Student: The target is a DUF1902 domain-containing protein from Rhizobiaceae: MAIYKKVSHRHIRKETDLVVTLIEGLGGPCAFLTDPAQGRDTIPIPVEEALAGAEQVIAGAPAPRELVVVDEEDLWDERWGTLTPDPERTIR

The starting nanobody, numbered sequentially along its chain, is: QVQLVESGGGLVQPGGSLRLSCAASGRGYLGYIMNWVRQPPGKGLEWVSGITLYGVSTTYADSVEGRFTIIRDNDKKMVYLQMTSLKTEDTAVYYCARTLGVGEIDNYEGQGTQVTVSS

The predicted pose of the binder on its target:
């Protein structure tokens, strides 16, 4: 079972994070995958696809990168894994 | 739902500058691409500029590229359009709009803000 880190949009580390941002789509939750260091975003894609895409980038990266999840609308579904808030990077 | 209120329009001379503001309220603001669109007198809507969630991607219509800058402040839920080198052809009612796609003119619900560029 995969474990993912929840952060607030205010605590994104632009140089090392790969950011999966959950949004409400017409057929349910979907996500943007953002690579701030490369200045790139996807269009909205299925959440599973965004997570897998980020993991592929990390696996191929020459230096460590971190997958983080921004979920301000509480859209996370436990079928994707466990979403655990980072206590230093979450503002309620 | 997100509510959008435009402001900052006015009467300016050609070559002048103006900064439009879009105040957003409501749930789900972060999850949208934000856009400016405009409606010139007697014409249909035309897309002006767009900016993605964290501002890593910005896009512009050819007619405004190099003169207009879109800016997004997620903490304040504000989107701005900084306009410089204004031309009479920029005269229009300007609206902010949200989309899930880049470059789309979808829904706009605000009253808009009038920009008039005239000598």
């Amino acid at each position: 079972m995969a474990i993912y880190k929840k952060v607030s949009h205010r605590h994104i580390r632009k140089e090392t994070d790969l950011v999966v941002t959950l949004i409400e789509g017409l057929g349910g939750p979907c996500a943007f995958l953002t690579d701030p260091a490369q200045g790139r975003d996807t269009i909205p894609i299925p959440v599973e696809e965004a997570l897998a895409g980020a993991e592929q980038v990390i696996a191929g990266a020459p230096a460590p990168r971190e997958l983080v999840v921004v979920d301000e609308e509480d859209l996370w579904d436990e079928r994707w894994g466990t979403l655990t808030p980072d206590p230093e990077r979450t503002i309620r | 739902q997100v509510q959008l209120v435009e402001s900052g329009g006015g009467l300016v001379q050609p070559g002048g500058s103006l900064r439009l503001s879009c105040a957003a309220s409501g749930r789900g603001y972060l999850g949208y691409i934000m856009n400016w669109v405009r409606q010139p007198p007697g014409k249909g809507l035309e897309w002006v500029s767009g900016i993605t969630l964290y501002g890593v991607s910005t896009t512009y219509a050819d007619s405004v590229e190099g003169r207009f800058t879109i800016i997004r402040d997620n903490d304040k839920k504000m989107v701005y359009l900084q306009m410089t080198s204004l031309k009479t052809e920029d005269t229009a009612v300007y609206y902010c709009a949200r989309t899930l796609g880049v470059g789309e003119i979808d829904n706009y619900e605000g009253q808009g803000t009038q920009v008039t560029v005239s000598s």

Tutor: All structures and binding outcomes here are computed predictions, not measurements.

Student: Can a nanobody with isoleucine in place of Leu100 and glycine in place of Val102 out-bind the starting design?

Tutor: No, it is predicted to fall short. Leu100 only grazes target Pro44, and Val102 has no lasting contact. The mutant cannot be placed reliably on the target, and those sparse contacts don't explain why.

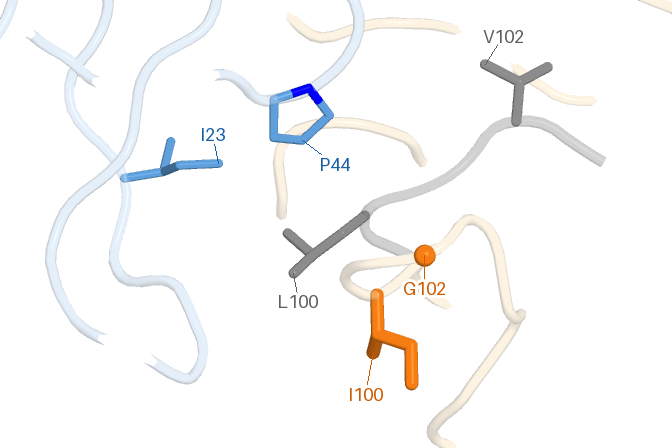
Isoleucine in place of Leu100 and glycine in place of Val102, overlaid on the earlier pose, with old side chains gray, new orange, and target Ile23 and Pro44 blue. In every panel, a dashed line is a polar contact in that particular model; the description keeps to bonds found in a majority of the models.

Student: Does a mutant with valine in place of Ile33, proline in place of Leu53, isoleucine in place of Leu100 and lysine in place of Ile105 outperform the start?

Tutor: No, it underperforms in the predictions. Ile33 and Leu53 both rest against target Phe32, and Leu53 also reaches target Thr21. The mutant's position is uncertain, so no particular lost contact can be blamed.

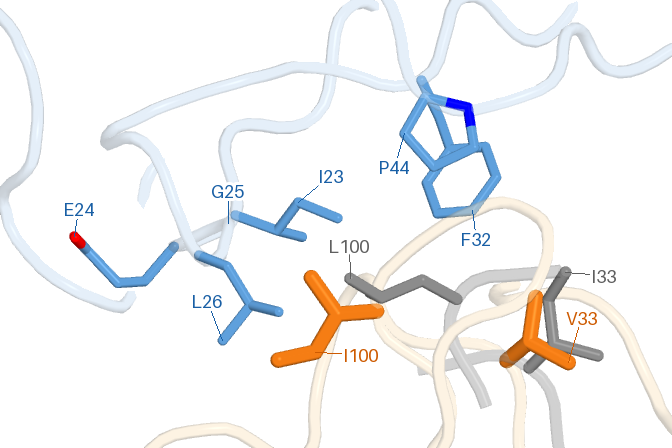
Isoleucine in place of Leu100 and valine in place of Ile33, with target Ile23, Phe32 and Pro44.

Student: With histidine in place of Gly28 and lysine in place of Ser57, is binding stronger or weaker?

Tutor: Much weaker, as modelled. The Gly28 backbone hydrogen-bonds to target Glu73, and Ser57 to target Asp41. Larger residues may not fit these polar contacts, though there is no dependable mutant structure to check.

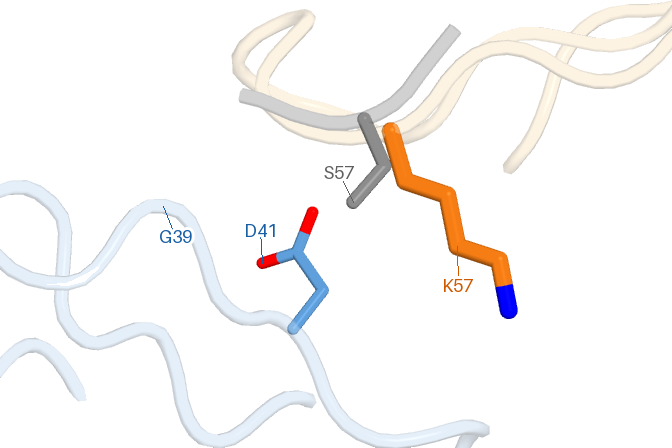
Lysine in place of Ser57, with target Gly39 and Asp41.

Student: Should glutamate in place of Leu100 with aspartate in place of Asn107 count as a gain of binding?

Tutor: No, it is a large predicted loss, with no settled binding mode. Leu100 hardly meets target Pro44 and Asn107 has no regular partner, so contacts explain little. Added negative charge may suit this rather acidic site poorly.

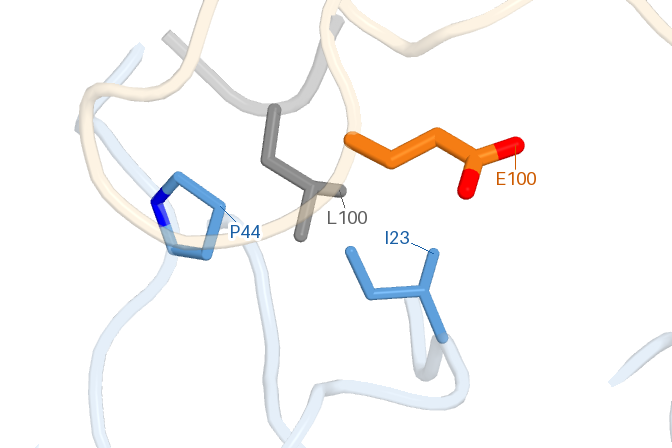
Glutamate in place of Leu100, with target Ile23 and Pro44.

Student: What happens to affinity with valine in place of Leu30, proline in place of Leu53, threonine in place of Ser57 and glycine in place of Val102?

Tutor: Predicted affinity rises, making this the best design so far. Val30 keeps leucine's contacts with target His9 and Glu72 and adds a backbone hydrogen bond to Glu72. Pro53 holds target Phe32 but leaves Thr21, Thr57 only brushes target Asp41, and Gly102 skims target Gly25 and Leu26.

Elsewhere, binder Arg27 gains a salt bridge to target Asp74, and binder Tyr32 meets target Ile23. The backbone bond from binder Gly28 moves from target Glu73 to Glu72, while binder Asp75 loses its bond to target His9. The loops may be settling differently, but no single mutation can take the credit.

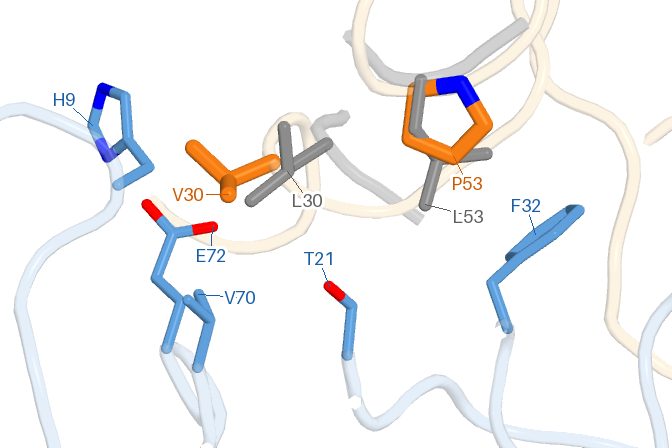
Valine in place of Leu30 and proline in place of Leu53, with target His9, Thr21, Phe32 and Glu72.

Student: Does adding arginine in place of Tyr32, lysine in place of Thr52, phenylalanine in place of Pro53 and glutamine in place of Tyr54 improve on that design?

Tutor: No, it is predicted to underperform badly, with no trustworthy placement. Binder Tyr32 lies against target Ile23 and hydrogen-bonds to Glu73 and the Glu24 backbone. Tyr54 covers target Ile12, Val19, Thr21 and Thr34, Thr52 bonds to target Asp41, and Pro53 meets target Phe32. Replacing all four probably disrupts both nonpolar packing and hydrogen bonding.

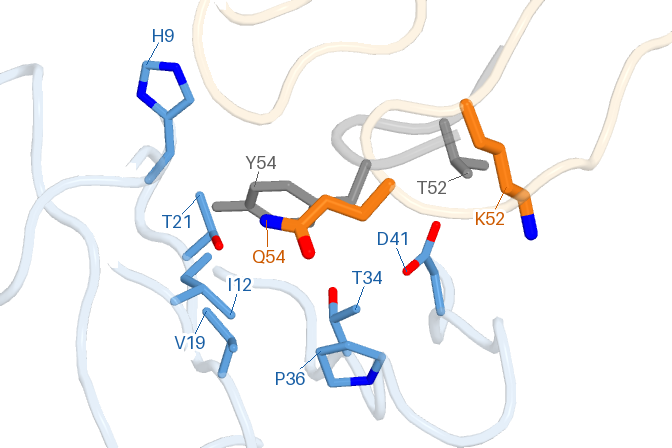
Glutamine in place of Tyr54 and lysine in place of Thr52, with target Ile12, Val19, Thr21 and Asp41.

Student: Can tyrosine in place of Arg27, arginine in place of Gly28, methionine in place of Gly31 and phenylalanine in place of Pro53 beat the best design so far?

Tutor: No, computed binding falls far short. Tyrosine cannot keep the salt bridge from Arg27 to target Asp74. Gly28 bonds to target Glu72, and Gly31 lightly touches target Thr21, Ile23 and Phe32, so bulky replacements may crowd the surface. The mutant's own arrangement is unresolved.

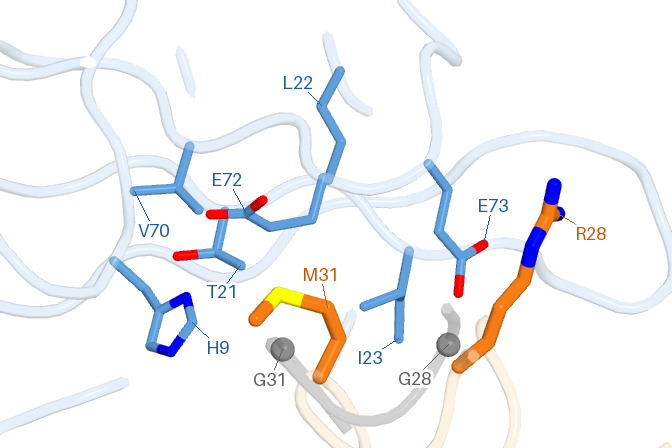
Methionine in place of Gly31 and arginine in place of Gly28, with target Thr21, Ile23, Glu72 and Glu73.

Student: Is binding stronger or weaker with tyrosine in place of Arg27, phenylalanine in place of Pro53, asparagine in place of Val56 and lysine in place of Gly101?

Tutor: Far weaker by prediction, and no clear complex emerges. Arg27's charge is again removed, and a large ring replaces the compact proline beside target Phe32. Val56 had rested along target Gly39, Arg40 and Asp41, and Gly101 had shared a backbone hydrogen bond with target Glu24. Any of these changes could contribute.

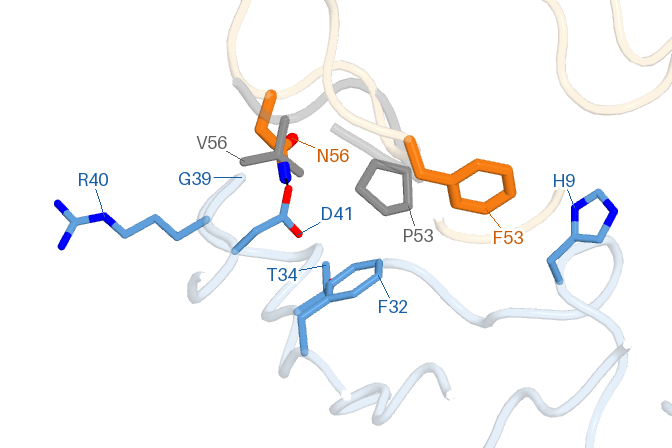
Asparagine in place of Val56 and phenylalanine in place of Pro53, with target Phe32, Gly39, Arg40 and Asp41.

Student: Is there a gain of binding with phenylalanine in place of Tyr29, isoleucine in place of Met34, proline in place of Gly101 and histidine in place of Gly103?

Tutor: Yes, a gain is predicted, and all four carry forward. Pro101 nestles against target Ile23, Gly25, Cys30 and Pro44, trading glycine's backbone bond with target Glu24 for one with Leu26. His103 adds contact with that same leucine. Phe29 gives up a faint touch on target Glu72, and binder position 34 stays out of contact.

Binder Gly28 and Lys77 lose their hydrogen bond and salt bridge, respectively, to target Glu72. The new packing on a largely nonpolar patch plausibly outweighs these losses.

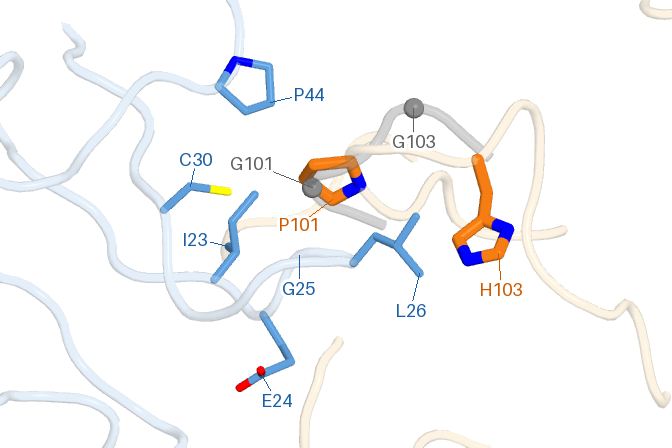
Proline in place of Gly101 and histidine in place of Gly103, with target Ile23, Leu26, Cys30 and Pro44.

Student: Does a mutant with leucine in place of each of Val30, Pro53 and Pro101, plus methionine in place of Ile34, outperform that design?

Tutor: No, its modelled binding is weaker. Leu30 and Leu53 both add contact with target Thr21, and Met34 stays clear of the target. But Leu101 loses target Ile23 and the backbone bond to Leu26. Despite some new contacts elsewhere, binder Arg27 also loses its bonds to target Glu72 and Asp74, and binder Tyr32 leaves target Ile23. The longer side chains may shift the whole fit.

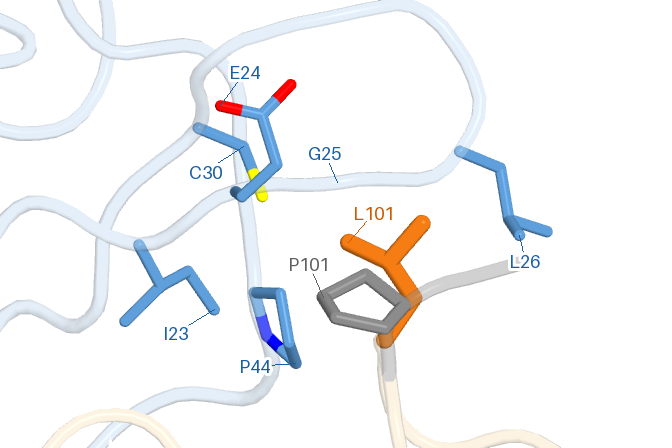
Leucine in place of Pro101, with target Ile23, Gly25, Leu26, Cys30 and Pro44.

Student: What happens to affinity with leucine in place of both Val30 and Pro101, proline in place of Gly102 and glycine in place of His103?

Tutor: Predicted affinity falls sharply. Leu30 keeps valine's partners, but Leu101 contacts only target Leu26, which Gly103 no longer reaches. Pro102 meets target Ile43 and Pro44, so a proline one position along does not reproduce the old fit. Binder Arg27 again loses its bonds to target Glu72 and Asp74.

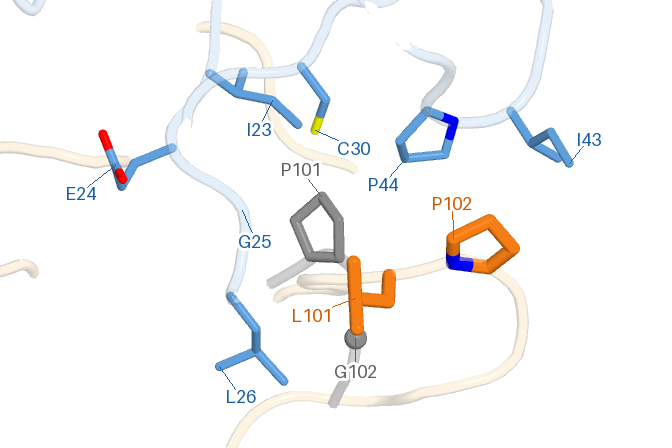
Leucine in place of Pro101 and proline in place of Gly102, with target Leu26, Ile43 and Pro44.

Student: Can a mutant with leucine in place of Val30, valine in place of Ile33, isoleucine in place of Pro101 and glycine in place of His103 out-bind the best design so far?

Tutor: No, it is expected to fall far short, and its position on the target is unclear. It removes the proline ring from beside target Ile23 and the histidine from target Leu26. That may be costly, but the residues facing target His9, Glu72 and Phe32 change too.

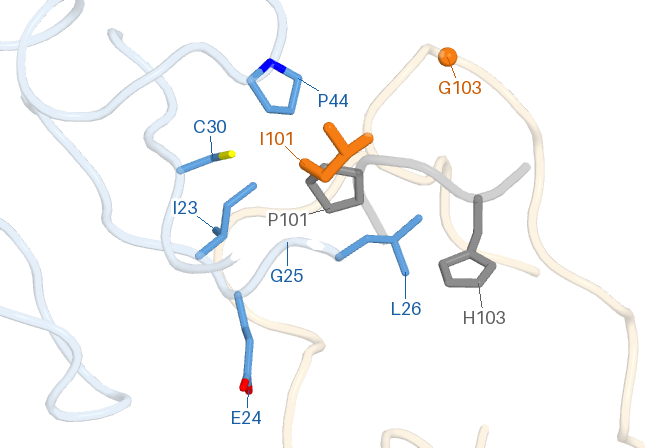
Isoleucine in place of Pro101 and glycine in place of His103, with target Ile23, Leu26 and Pro44.

Student: Does valine in place of Ile33 with lysine in place of Ile105 outperform the best design so far?

Tutor: Yes, it is predicted to bind better, and both are kept. Val33 touches target Phe32 as isoleucine did, and neither residue at binder position 105 makes a lasting contact. The contacts don't explain the gain, though a positive charge might complement the acidic target.

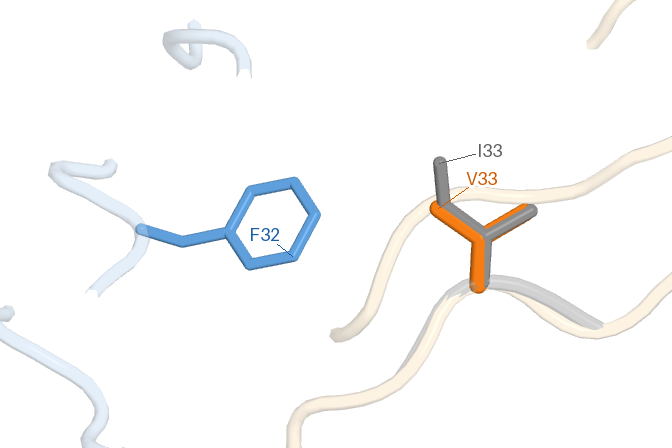
Valine in place of Ile33, with target Phe32.

Student: Stronger or weaker: glycine in place of Arg27, alanine in place of both Gly31 and Tyr32, and glutamate in place of Pro101?

Tutor: Much weaker in the predictions, with no reliable structure. The side chains that bonded to target Asp74, Glu73 and Glu24 are gone, and Ala31 adds a methyl group close to the target. Glutamate also puts a charge where proline met nonpolar target residues, probably a poor match.

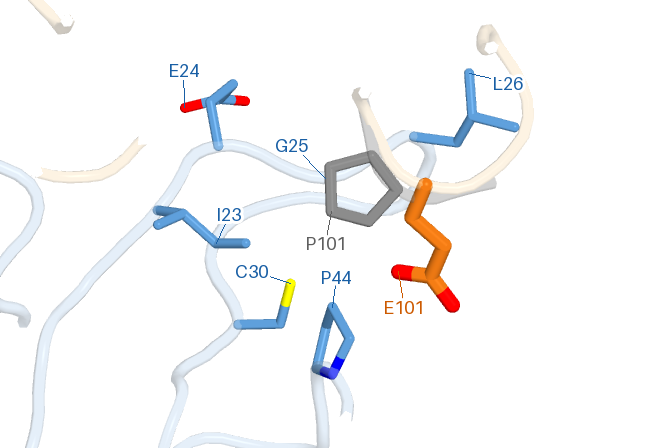
Glutamate in place of Pro101, with target Ile23, Glu24, Cys30 and Pro44.

Student: Should asparagine in place of Phe29, methionine in place of Gly31, lysine in place of Thr52 and leucine in place of Tyr54 count as a gain of binding?

Tutor: No, the computed loss is large. Leu54 keeps target Ile12, Val19 and Thr34 but loses Thr21, hydrogen bond included. Lys52 bonds to the backbone of target Thr42 instead of to Asp41. Asn29 grazes target Glu72 and Glu73, and Met31 reaches target His9 and Glu72, while binder Val30 leaves His9 and binder Arg27 loses its bond to Glu72. The new contacts apparently cannot replace the old.

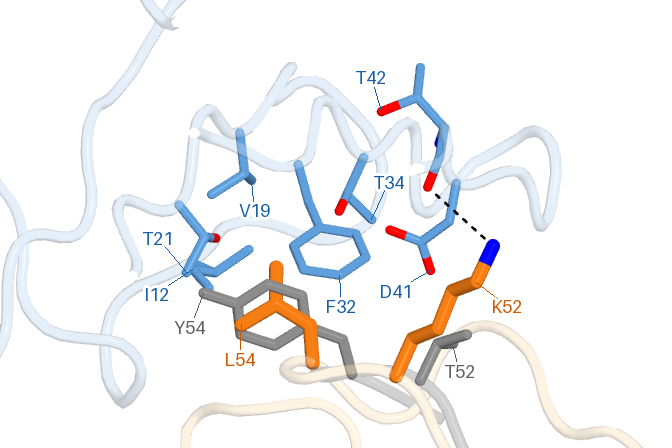
Leucine in place of Tyr54 and lysine in place of Thr52, with target Val19, Thr21, Asp41 and Thr42.

Student: What happens to affinity with isoleucine in place of Leu100 and phenylalanine in place of Asp106?

Tutor: Modelled affinity rises, and this becomes the best design so far. Ile100 settles against target Gly25, whereas leucine had no consistent partner in the preceding design. Binder position 106 has no steady contact either way, though removing its negative charge might help. Ile100 also appeared in two earlier losing mutants, so any benefit may depend on its surroundings.

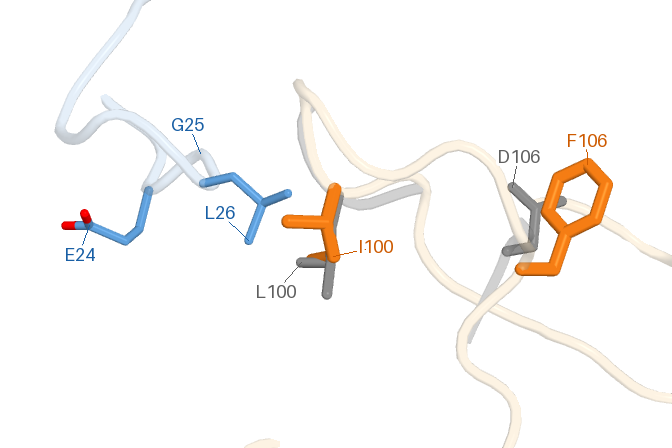
Isoleucine in place of Leu100 and phenylalanine in place of Asp106, with target Glu24, Gly25 and Leu26.

Student: Can lysine in place of Tyr32 with asparagine in place of Thr57 out-bind that design?

Tutor: No, predicted binding falls far short. Asn57 preserves threonine's hydrogen bond to target Asp41. Lys32 forms a salt bridge with target Glu73 but loses tyrosine's contact with Ile23 and its bond to the Glu24 backbone. This suggests that a charge pair is a poor substitute for a ring that both packs and hydrogen-bonds.

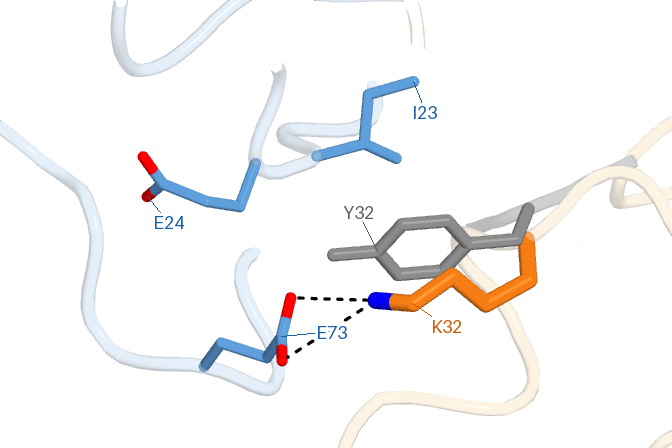
Lysine in place of Tyr32, with target Ile23, Glu24 and Glu73.

Student: Does glutamate in place of Tyr54 with tyrosine in place of His103 outperform the best design so far?

Tutor: No, it underperforms by a wide predicted margin. Tyr103 still lies against target Leu26, and binder Asn74 picks up target His9. Glu54, however, retains only target Thr34, losing Ile12, Val19 and the hydrogen bond to Thr21. A carboxylate on this largely nonpolar patch is the likelier cause.

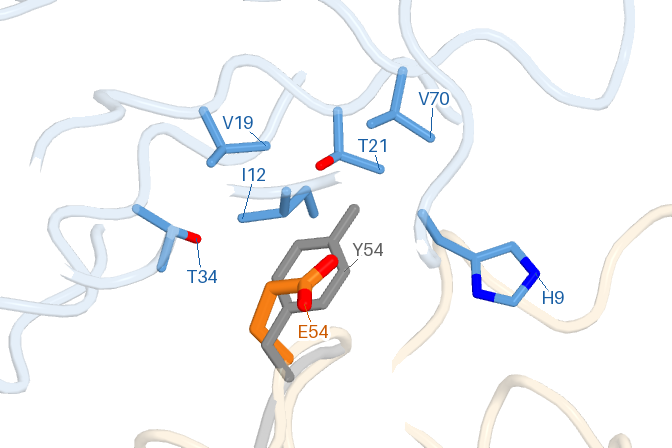
Glutamate in place of Tyr54, with target Ile12, Val19, Thr21 and Thr34.

Student: Which design is best overall?

Tutor: The one carrying Phe29, Val30, Val33, Ile34, Pro53, Thr57, Ile100, Pro101, Gly102, His103, Lys105 and Phe106. Its interface is modelled with confidence, and it is predicted to bind far better than the start: QVQLVESGGGLVQPGGSLRLSCAASGRGFVGYVINWVRQPPGKGLEWVSGITPYGVTTTYADSVEGRFTIIRDNDKKMVYLQMTSLKTEDTAVYYCARTIPGHEKFNYEGQGTQVTVSS

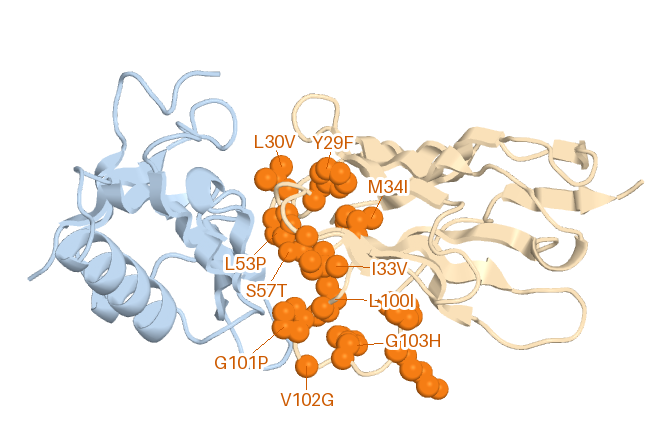
The whole final complex, with the target pale blue, the binder pale orange and side chains that differ from the start as orange spheres.

Student: So what does this target want from a binder?

Tutor: The predictions favor tyrosines at binder positions 32 and 54, each combining packing with hydrogen bonding. The first serves target Ile23, Glu24 and Glu73, and the second target Ile12, Val19, Thr21 and Thr34. They also favor compact nonpolar binder residues: Val30 by target His9 and Glu72, Val33 and Pro53 on target Phe32, and Val56 along target Gly39 to Asp41. Binder Pro101 fits among target Ile23, Gly25, Cys30 and Pro44, with Ile100 and His103 covering target Gly25 and Leu26.

For polar partners, binder Arg27 pairs with target Asp74, binder Asp75 with target Arg10, and binder Thr52 and Thr57 with target Asp41.

Because the mutations came in groups, the cautions are inferences. The predictions disfavor replacing either tyrosine, Arg27 or Pro101, putting lysine at binder position 52 or 57, adding bulk at 28, 31 or 53, and placing glutamate at 54, 100 or 101, near the target's nonpolar patches.